Mutational analysis of a minibinder against General stress protein 13

The target was General stress protein 13 from Lactobacillales, possibly represented by a single domain.

Target sequence: MKIGDKLKGVITGIKPYGAFVSLENGTTGLIHISEIKTGYIDNIYNTLKVDQDVLVQVVDFDEFTQKASLSLRTLEEEKIKFLIATVSQIVD

Starting binder sequence: SAVERLIKRYGFGASPIMSRAVEVAGERLGERKMDRLMEKVERDPYRFKRLATRELMKLPPDAGEGNEELETQILADVLVKVIRRVLQ

Modelled complex:
């Protein structure tokens, strides 16, 4: 596992500071509250649900604990950049 | 304030318990240290978040569960530890 990897996972718990994810490779990770999406969240418990399937990107990995810091925000931003680039090609 | 800026920057307002934990940490550390933290966060916003995320993942899965005041204090303790490390 390395920074930048994209993995499927399932949300197993929601805490005040983020959402725990069980990843397809057997690793556990946390999506920090600031990594859930671009912009404002008024309540984490209304944004994510236990048992929800997600695609996440690894933004940090702790080799001692073997646990990952995860992001949904980076994948959302990647989609937006791709869309903007596609529209720019059409307009030209 | 530094506390309000930290809450806004890292999305802590999405949880009342987490927002309160930041307030408690700020009360323990004092305005001067919180201002120094914000100076460092402005230059490198990822170090604080990386360290805080790693420490939070070390907590027992049921730490403070069912008792919001205890959970708030546990989270404040983590924040104070991480902030002191960032300020070293």
């Amino acid at each position: 596992m390395k920074i930048g990897d994209k993995l499927k996972g399932v949300i197993t718990g929601i805490k005040p500071y983020g959402a725990f994810v069980s990843l397809e490779n057997g690793t556990t990770g946390l999506i920090h509250i600031s990594e859930i999406k671009t912009g404002y969240i008024d309540n984490i418990y209304n944004t994510l649900k236990v048992d929800q399937d997600v695609l996440v990107q690894v933004v940090d990995f702790d080799e001692f604990t073997q646990k990952a810091s995860l992001s949904l925000r980076t994948l959302e931003e990647e989609k937006i950049k791709f869309l903007i680039a596609t529209v720019s090609q059409i307009v030209d | 304030s530094a506390v309000e800026r930290l809450i806004k920057r890292y999305g802590f307002g999405a949880s009342p318990i987490m927002s309160r934990a930041v307030e408690v940490a700020g009360e323990r550390l004092g305005e001067r240290k919180m201002d120094r933290l914000m100076e460092k966060v402005e230059r490198d916003p990822y170090r604080f978040k990386r360290l805080a995320t790693r420490e939070l993942m070390k907590l027992p899965p049921d730490a403070g569960e069912g008792n919001e005041e205890l959970e708030t204090q546990i989270l404040a303790d983590v924040l104070v530890k991480v902030i002191r490390r960032v300020l070293q």

All structures and binding changes described here were computed predictions, not measurements.

The first candidate, E71M, was expected to leave binding about as it was. In the binder's fifth helix, methionine rested against target Pro16 as glutamate had, suggesting that this contact did not need a charge. Binder Ser15 gained a hydrogen bond to the Pro16 backbone and binder Leu59 reached target Tyr17, without evident benefit. The starting design remained the current lead.

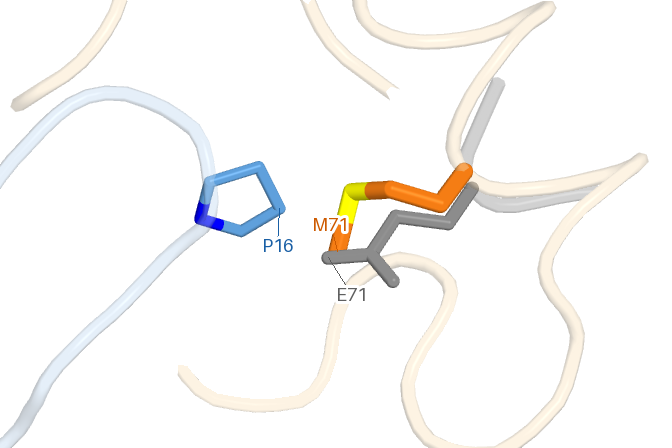
E71M beside target Pro16, with the old side chain in gray, the new one in orange and the target in blue. Throughout, dashed lines are the polar contacts of just the one model drawn; some don't hold up in repeat predictions, and the text doesn't count them.

Carrying Y10R and S15L, the modelled complex appeared far less stable than the current lead. Binder Tyr10, in the first helix, had only grazed target His32, Ile33 and Ser34, while Ser15, in the following loop, had lain against target Pro16. The candidate could not be placed reliably on the target, so neither mutation could be singled out, and both were discarded.

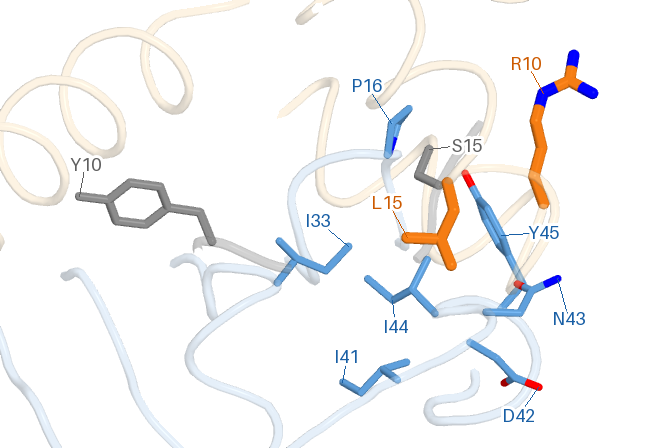
Y10R and S15L overlaid on the earlier pose, with target Pro16, Ile33 and Ile41 to Tyr45.

With M57L, predicted binding improved. In the binder's fourth helix, methionine had contacted target Gly29, Leu30, Lys67 and Ala68. Leucine gave up Ala68 but reached Phe20 and added a hydrogen bond through its backbone to Lys67. Binder Thr53 also settled against target Ser69, and binder Lys49 against target Glu35. The shorter, branched side chain probably fitted this partly hydrophobic site more closely, and the candidate became the current lead.

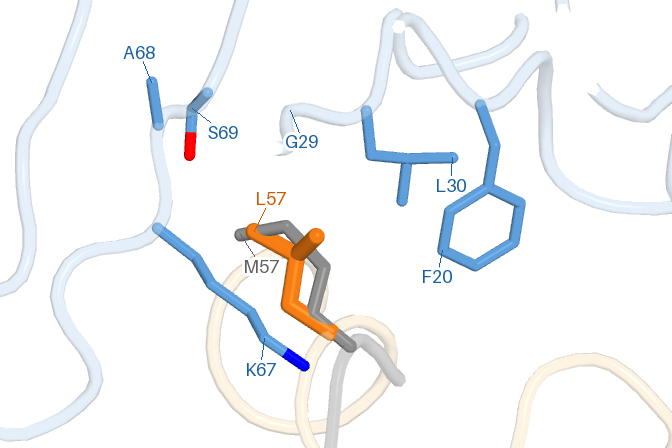
M57L among target Phe20, Gly29, Leu30 and Lys67 to Ser69.

According to the structural model, E42D left binding essentially unaffected. Neither acidic residue made a lasting target contact from this position in the binder's third helix, and the mutation was not kept.

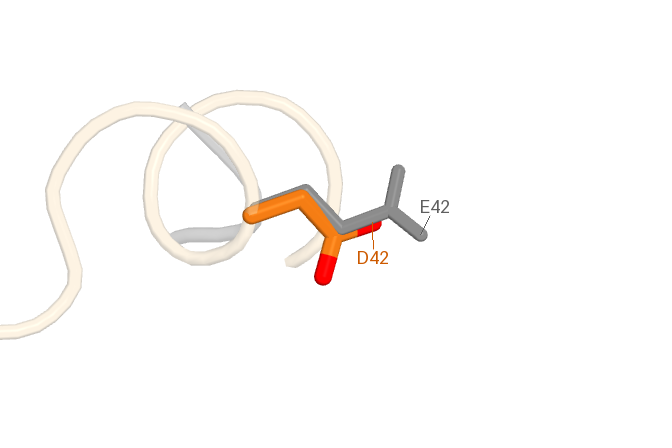
E42D, with no target residue near enough to be drawn.

Y10F was expected to make little difference to binding. Phenylalanine lay against target Ser34, where the binder's tyrosine had only brushed His32, Ile33 and Ser34. The hydroxyl therefore seemed dispensable, but removing it brought no advantage, and Tyr10 was retained.

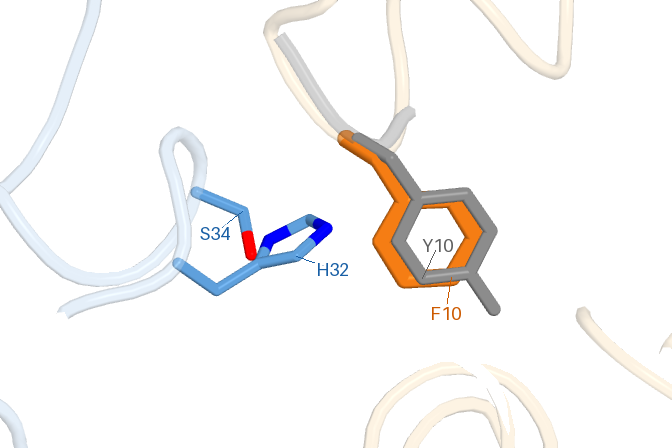
Y10F near target His32 and Ser34.

With R54Y in place, the predicted complex appeared much less stable. Arg54, in the binder's fourth helix, had formed salt bridges with target Asp60 and Asp62 and a hydrogen bond to the Phe61 backbone. The tyrosine candidate had no dependable binding arrangement, plausibly because a neutral ring could not complement this acidic strand. Arginine was kept.

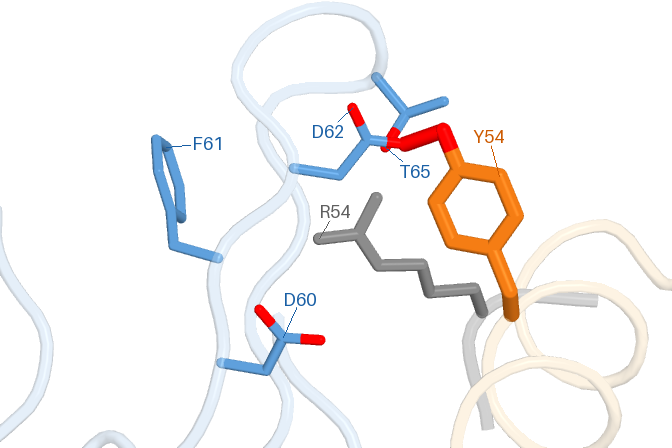
R54Y beside target Asp60, Phe61, Asp62 and Thr65.

When T53D was introduced, computed binding fell sharply. Binder Thr53, also in the fourth helix, had rested against target Ser69, whereas the aspartate candidate could not be positioned with confidence. Burying a carboxylate near target Leu30 may have been too costly, and the mutation was rejected.

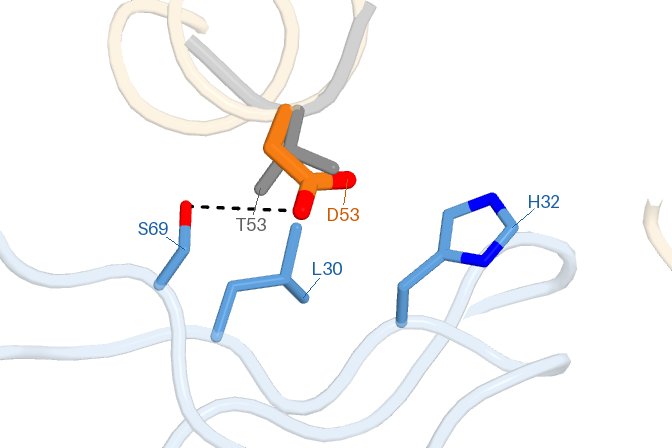
T53D near target Leu30, His32 and Ser69.

In the model, R43E had no appreciable effect on binding. This third-helix position of the binder made no persistent target contact before or after, which probably explained why even a charge reversal was tolerated. The current lead was unchanged.

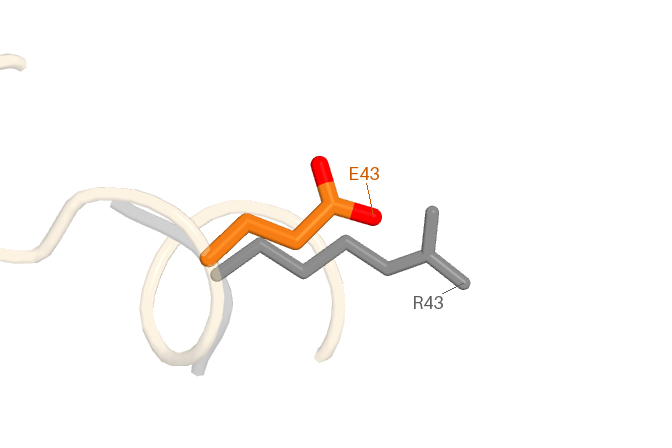
R43E, with no target residue within drawing range.

Together, L57R and E71A were expected to weaken binding severely. Binder Leu57 had occupied the site around target Phe20 and Leu30, and binder Glu71 had touched target Pro16. No reliable complex emerged. A charged group in the leucine's site seemed the likelier cause, since position 71 had accepted methionine, but the mutations were not separated. Both were dropped.

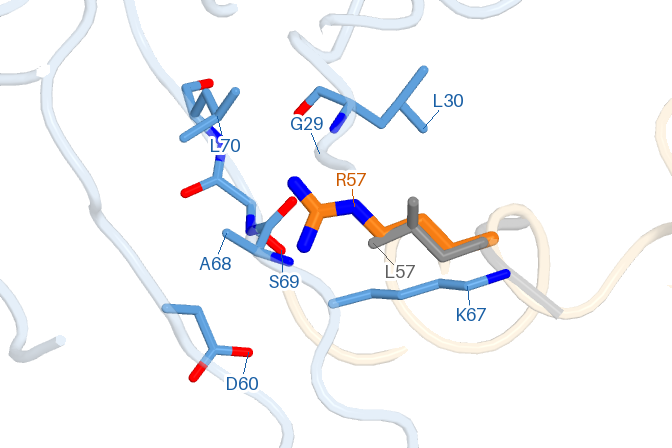
L57R overlaid on the earlier pose, with target Gly29, Leu30, Asp60 and Lys67 to Leu70.

Bearing R54G, the modelled complex appeared far less stable, and its arrangement was uncertain. Glycine removed the binder side chain that had engaged target Asp60, Phe61 and Asp62, and may also have loosened the helix. Since both a large and a minimal replacement had fared badly, the loss of arginine's polar contacts was the simplest explanation. Arg54 stayed.

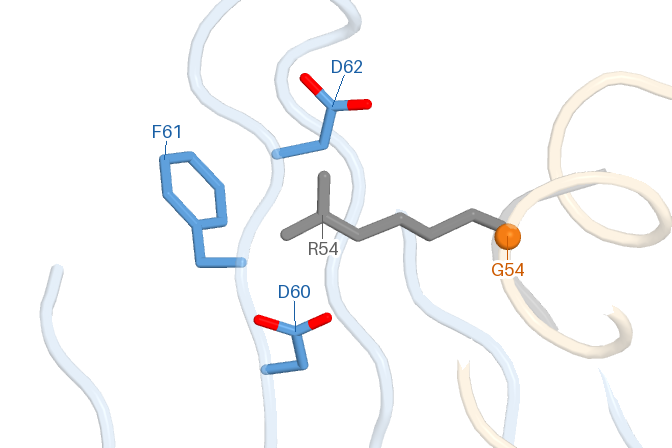
R54G opposite target Asp60, Phe61 and Asp62.

For F12Y, predicted binding rose markedly. Phe12, in the loop after the binder's first helix, had lain against target His32 and Ile33. Tyrosine preserved both contacts and added a hydrogen bond to His32, while binder Tyr10 also closed against that histidine. The hydroxyl apparently supplied a polar partner without sacrificing the ring's fit. This candidate, which also carried M57L, became the current lead.

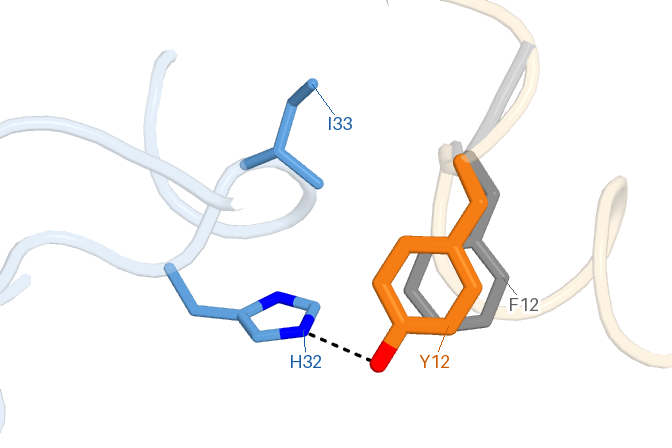
F12Y beside target His32 and Ile33.

According to the model, K49L greatly decreased binding. Lys49, in the binder's fourth helix, had touched target His32, hydrogen-bonded to Ser34 and formed a salt bridge with Glu35, although it lay near the like charge of target Arg73. Leucine could supply neither polar interaction, which probably explained why the candidate found no well-defined position. It was set aside.

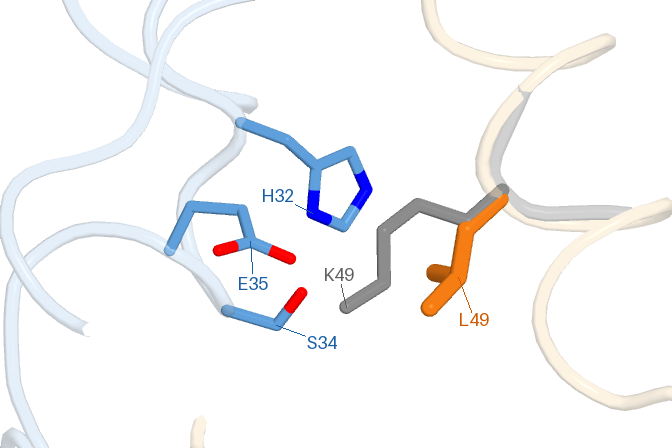
K49L overlaid on the earlier pose, with target His32, Ser34 and Glu35.

L57S was expected to weaken binding substantially, and gave no trustworthy complex. Serine was presumably too small and polar to replace the binder leucine's contacts with target Phe20, Gly29, Leu30 and Lys67. Leu57 was retained.

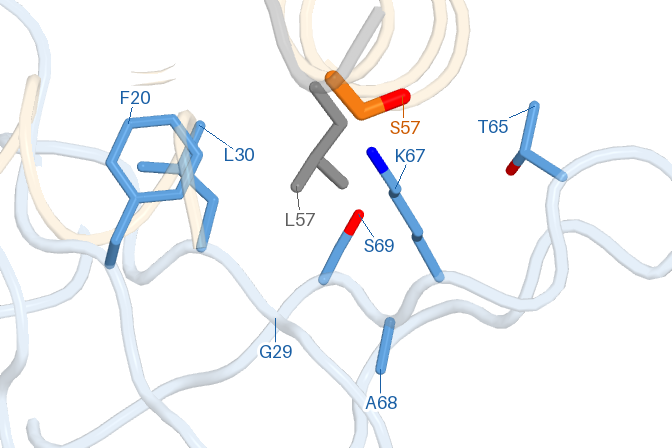
L57S overlaid on the earlier pose, with target Phe20, Gly29, Leu30 and Lys67 among the residues drawn.

Carrying K49Y and L57F, the predicted complex appeared much less stable. Binder Tyr49 touched target His32, Glu35 and Val59, but lacked lysine's hydrogen bond and salt bridge. Binder Phe57 extended leucine's contacts to target Thr28 and Ala68, yet lost the backbone hydrogen bond to Lys67. Binder Arg50 gained a salt bridge with target Asp60, while binder Thr53 and Lys58 parted from target Leu30 and Thr65, respectively. Broader contact evidently did not offset the losses, though neither mutation could be blamed alone. Neither was adopted.

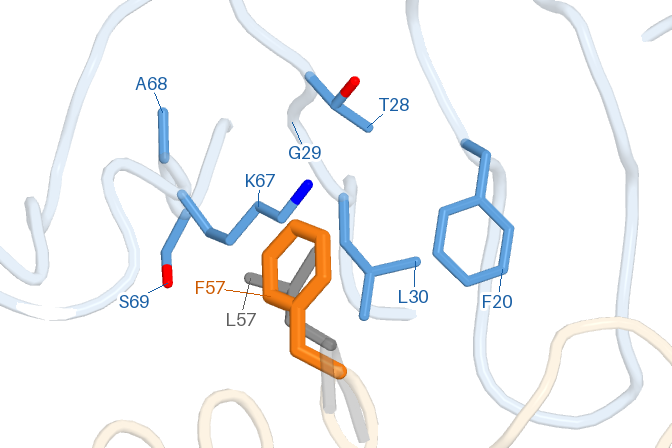
L57F among target Phe20, Thr28 to Leu30 and Lys67 to Ser69.

With S15W and R54T, computed binding became far worse, and the binder could not be placed with any certainty. Tryptophan added bulk where binder Ser15 had met target Pro16, and threonine could not reproduce binder Arg54's salt bridge to target Asp60. The result agreed with the earlier losses at position 54, leaving the tryptophan's own effect unknown. Both were discarded.

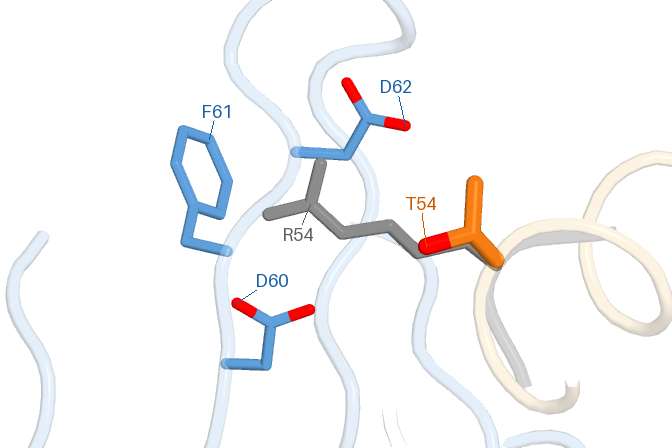
R54T overlaid on the earlier pose, with target Asp60, Phe61 and Asp62.

The model indicated that R54F and K58I together decreased binding. Binder Phe54 lay across target Asp60, Phe61, Asp62, Ala68 and Ser69 without arginine's salt bridge or hydrogen bond, and binder Ile58 only skimmed target Thr65, against which lysine had rested. Binder Tyr46 gained a hydrogen bond to Asp60, but binder Leu57 lost its bond to target Lys67, and binder Glu65 its salt bridge with target Lys15. Why this pair suffered less than other candidates lacking Arg54 was unclear. The current lead stood.

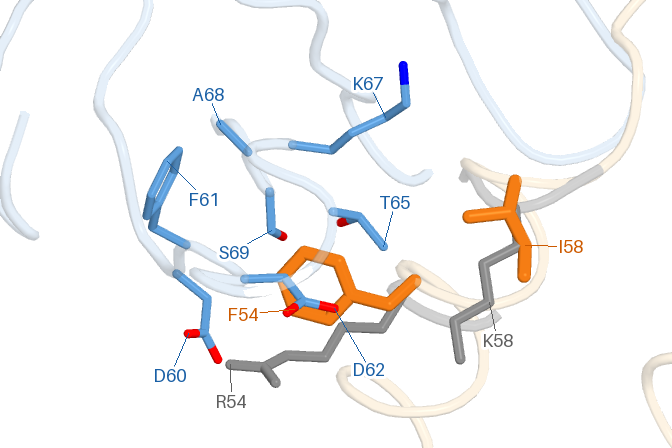
R54F and K58I near target Asp60 to Asp62, Thr65 and Lys67 to Ser69.

G11R combined with K49L was expected to improve binding. Binder Gly11, in the loop beside Tyr12, had hardly reached target Ile33, whereas arginine lay against target Ser34 and hydrogen-bonded to the Gly39 backbone. Binder Leu49 kept contact with target His32 and Glu35, without lysine's polar bonds or its charge near target Arg73. Because K49L alone had been strongly unfavorable in the same background, the recovery was attributable to G11R, perhaps as an alternative anchor near Ser34. G11R was not tested alone, so whether leucine helped in its presence remained unknown. Both mutations were carried forward.

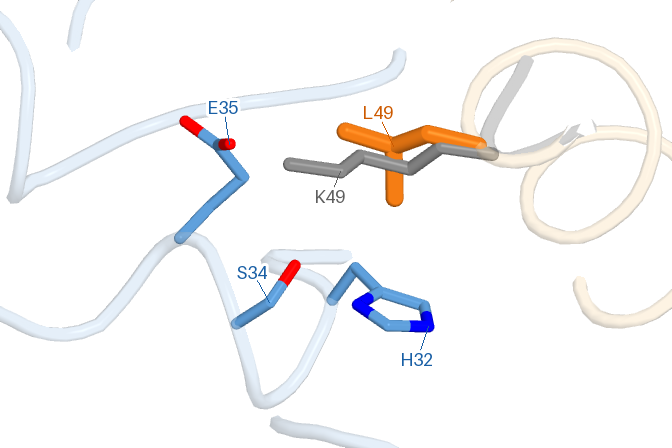
K49L beside target His32, Ser34 and Glu35.

The best design overall thus carried G11R, F12Y, K49L and M57L. It had a confidently modelled interface and was predicted to bind far better than the starting design.

Final binder sequence: SAVERLIKRYRYGASPIMSRAVEVAGERLGERKMDRLMEKVERDPYRFLRLATRELLKLPPDAGEGNEELETQILADVLVKVIRRVLQ

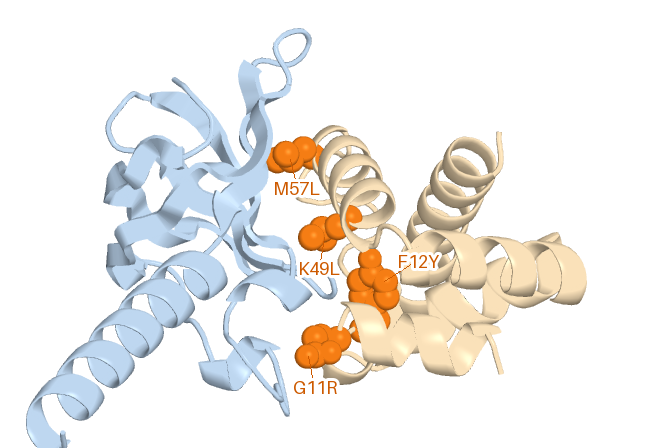
The whole final complex, with the target in pale blue, the binder in pale orange and the mutated side chains as orange spheres.

Taken together, the predictions favored a binder anchored by its fourth helix and the loop after its first. In the helix, they favored arginine at position 54 against target Asp60 to Asp62, leucine at 57 against target Phe20 and Leu30, and neutral threonine over aspartate at 53. In the loop, they favored tyrosine at 12, hydrogen-bonded to target His32. A polar anchor near target Ser34 also appeared necessary, supplied by binder Lys49 or, in the best design, Arg11. Binder Ile17, Met18, Leu56 and Leu75 covered target Pro16 and Tyr17, but were never varied, and the single mutations at binder positions 10, 42, 43 and 71 mattered little. The predictions argued against replacing Arg54, placing an acid at 53 or serine at 57, and removing Lys49 without compensation. Larger residues at 15, and arginine or phenylalanine at 57, were also suspect, although they were seen only alongside other mutations.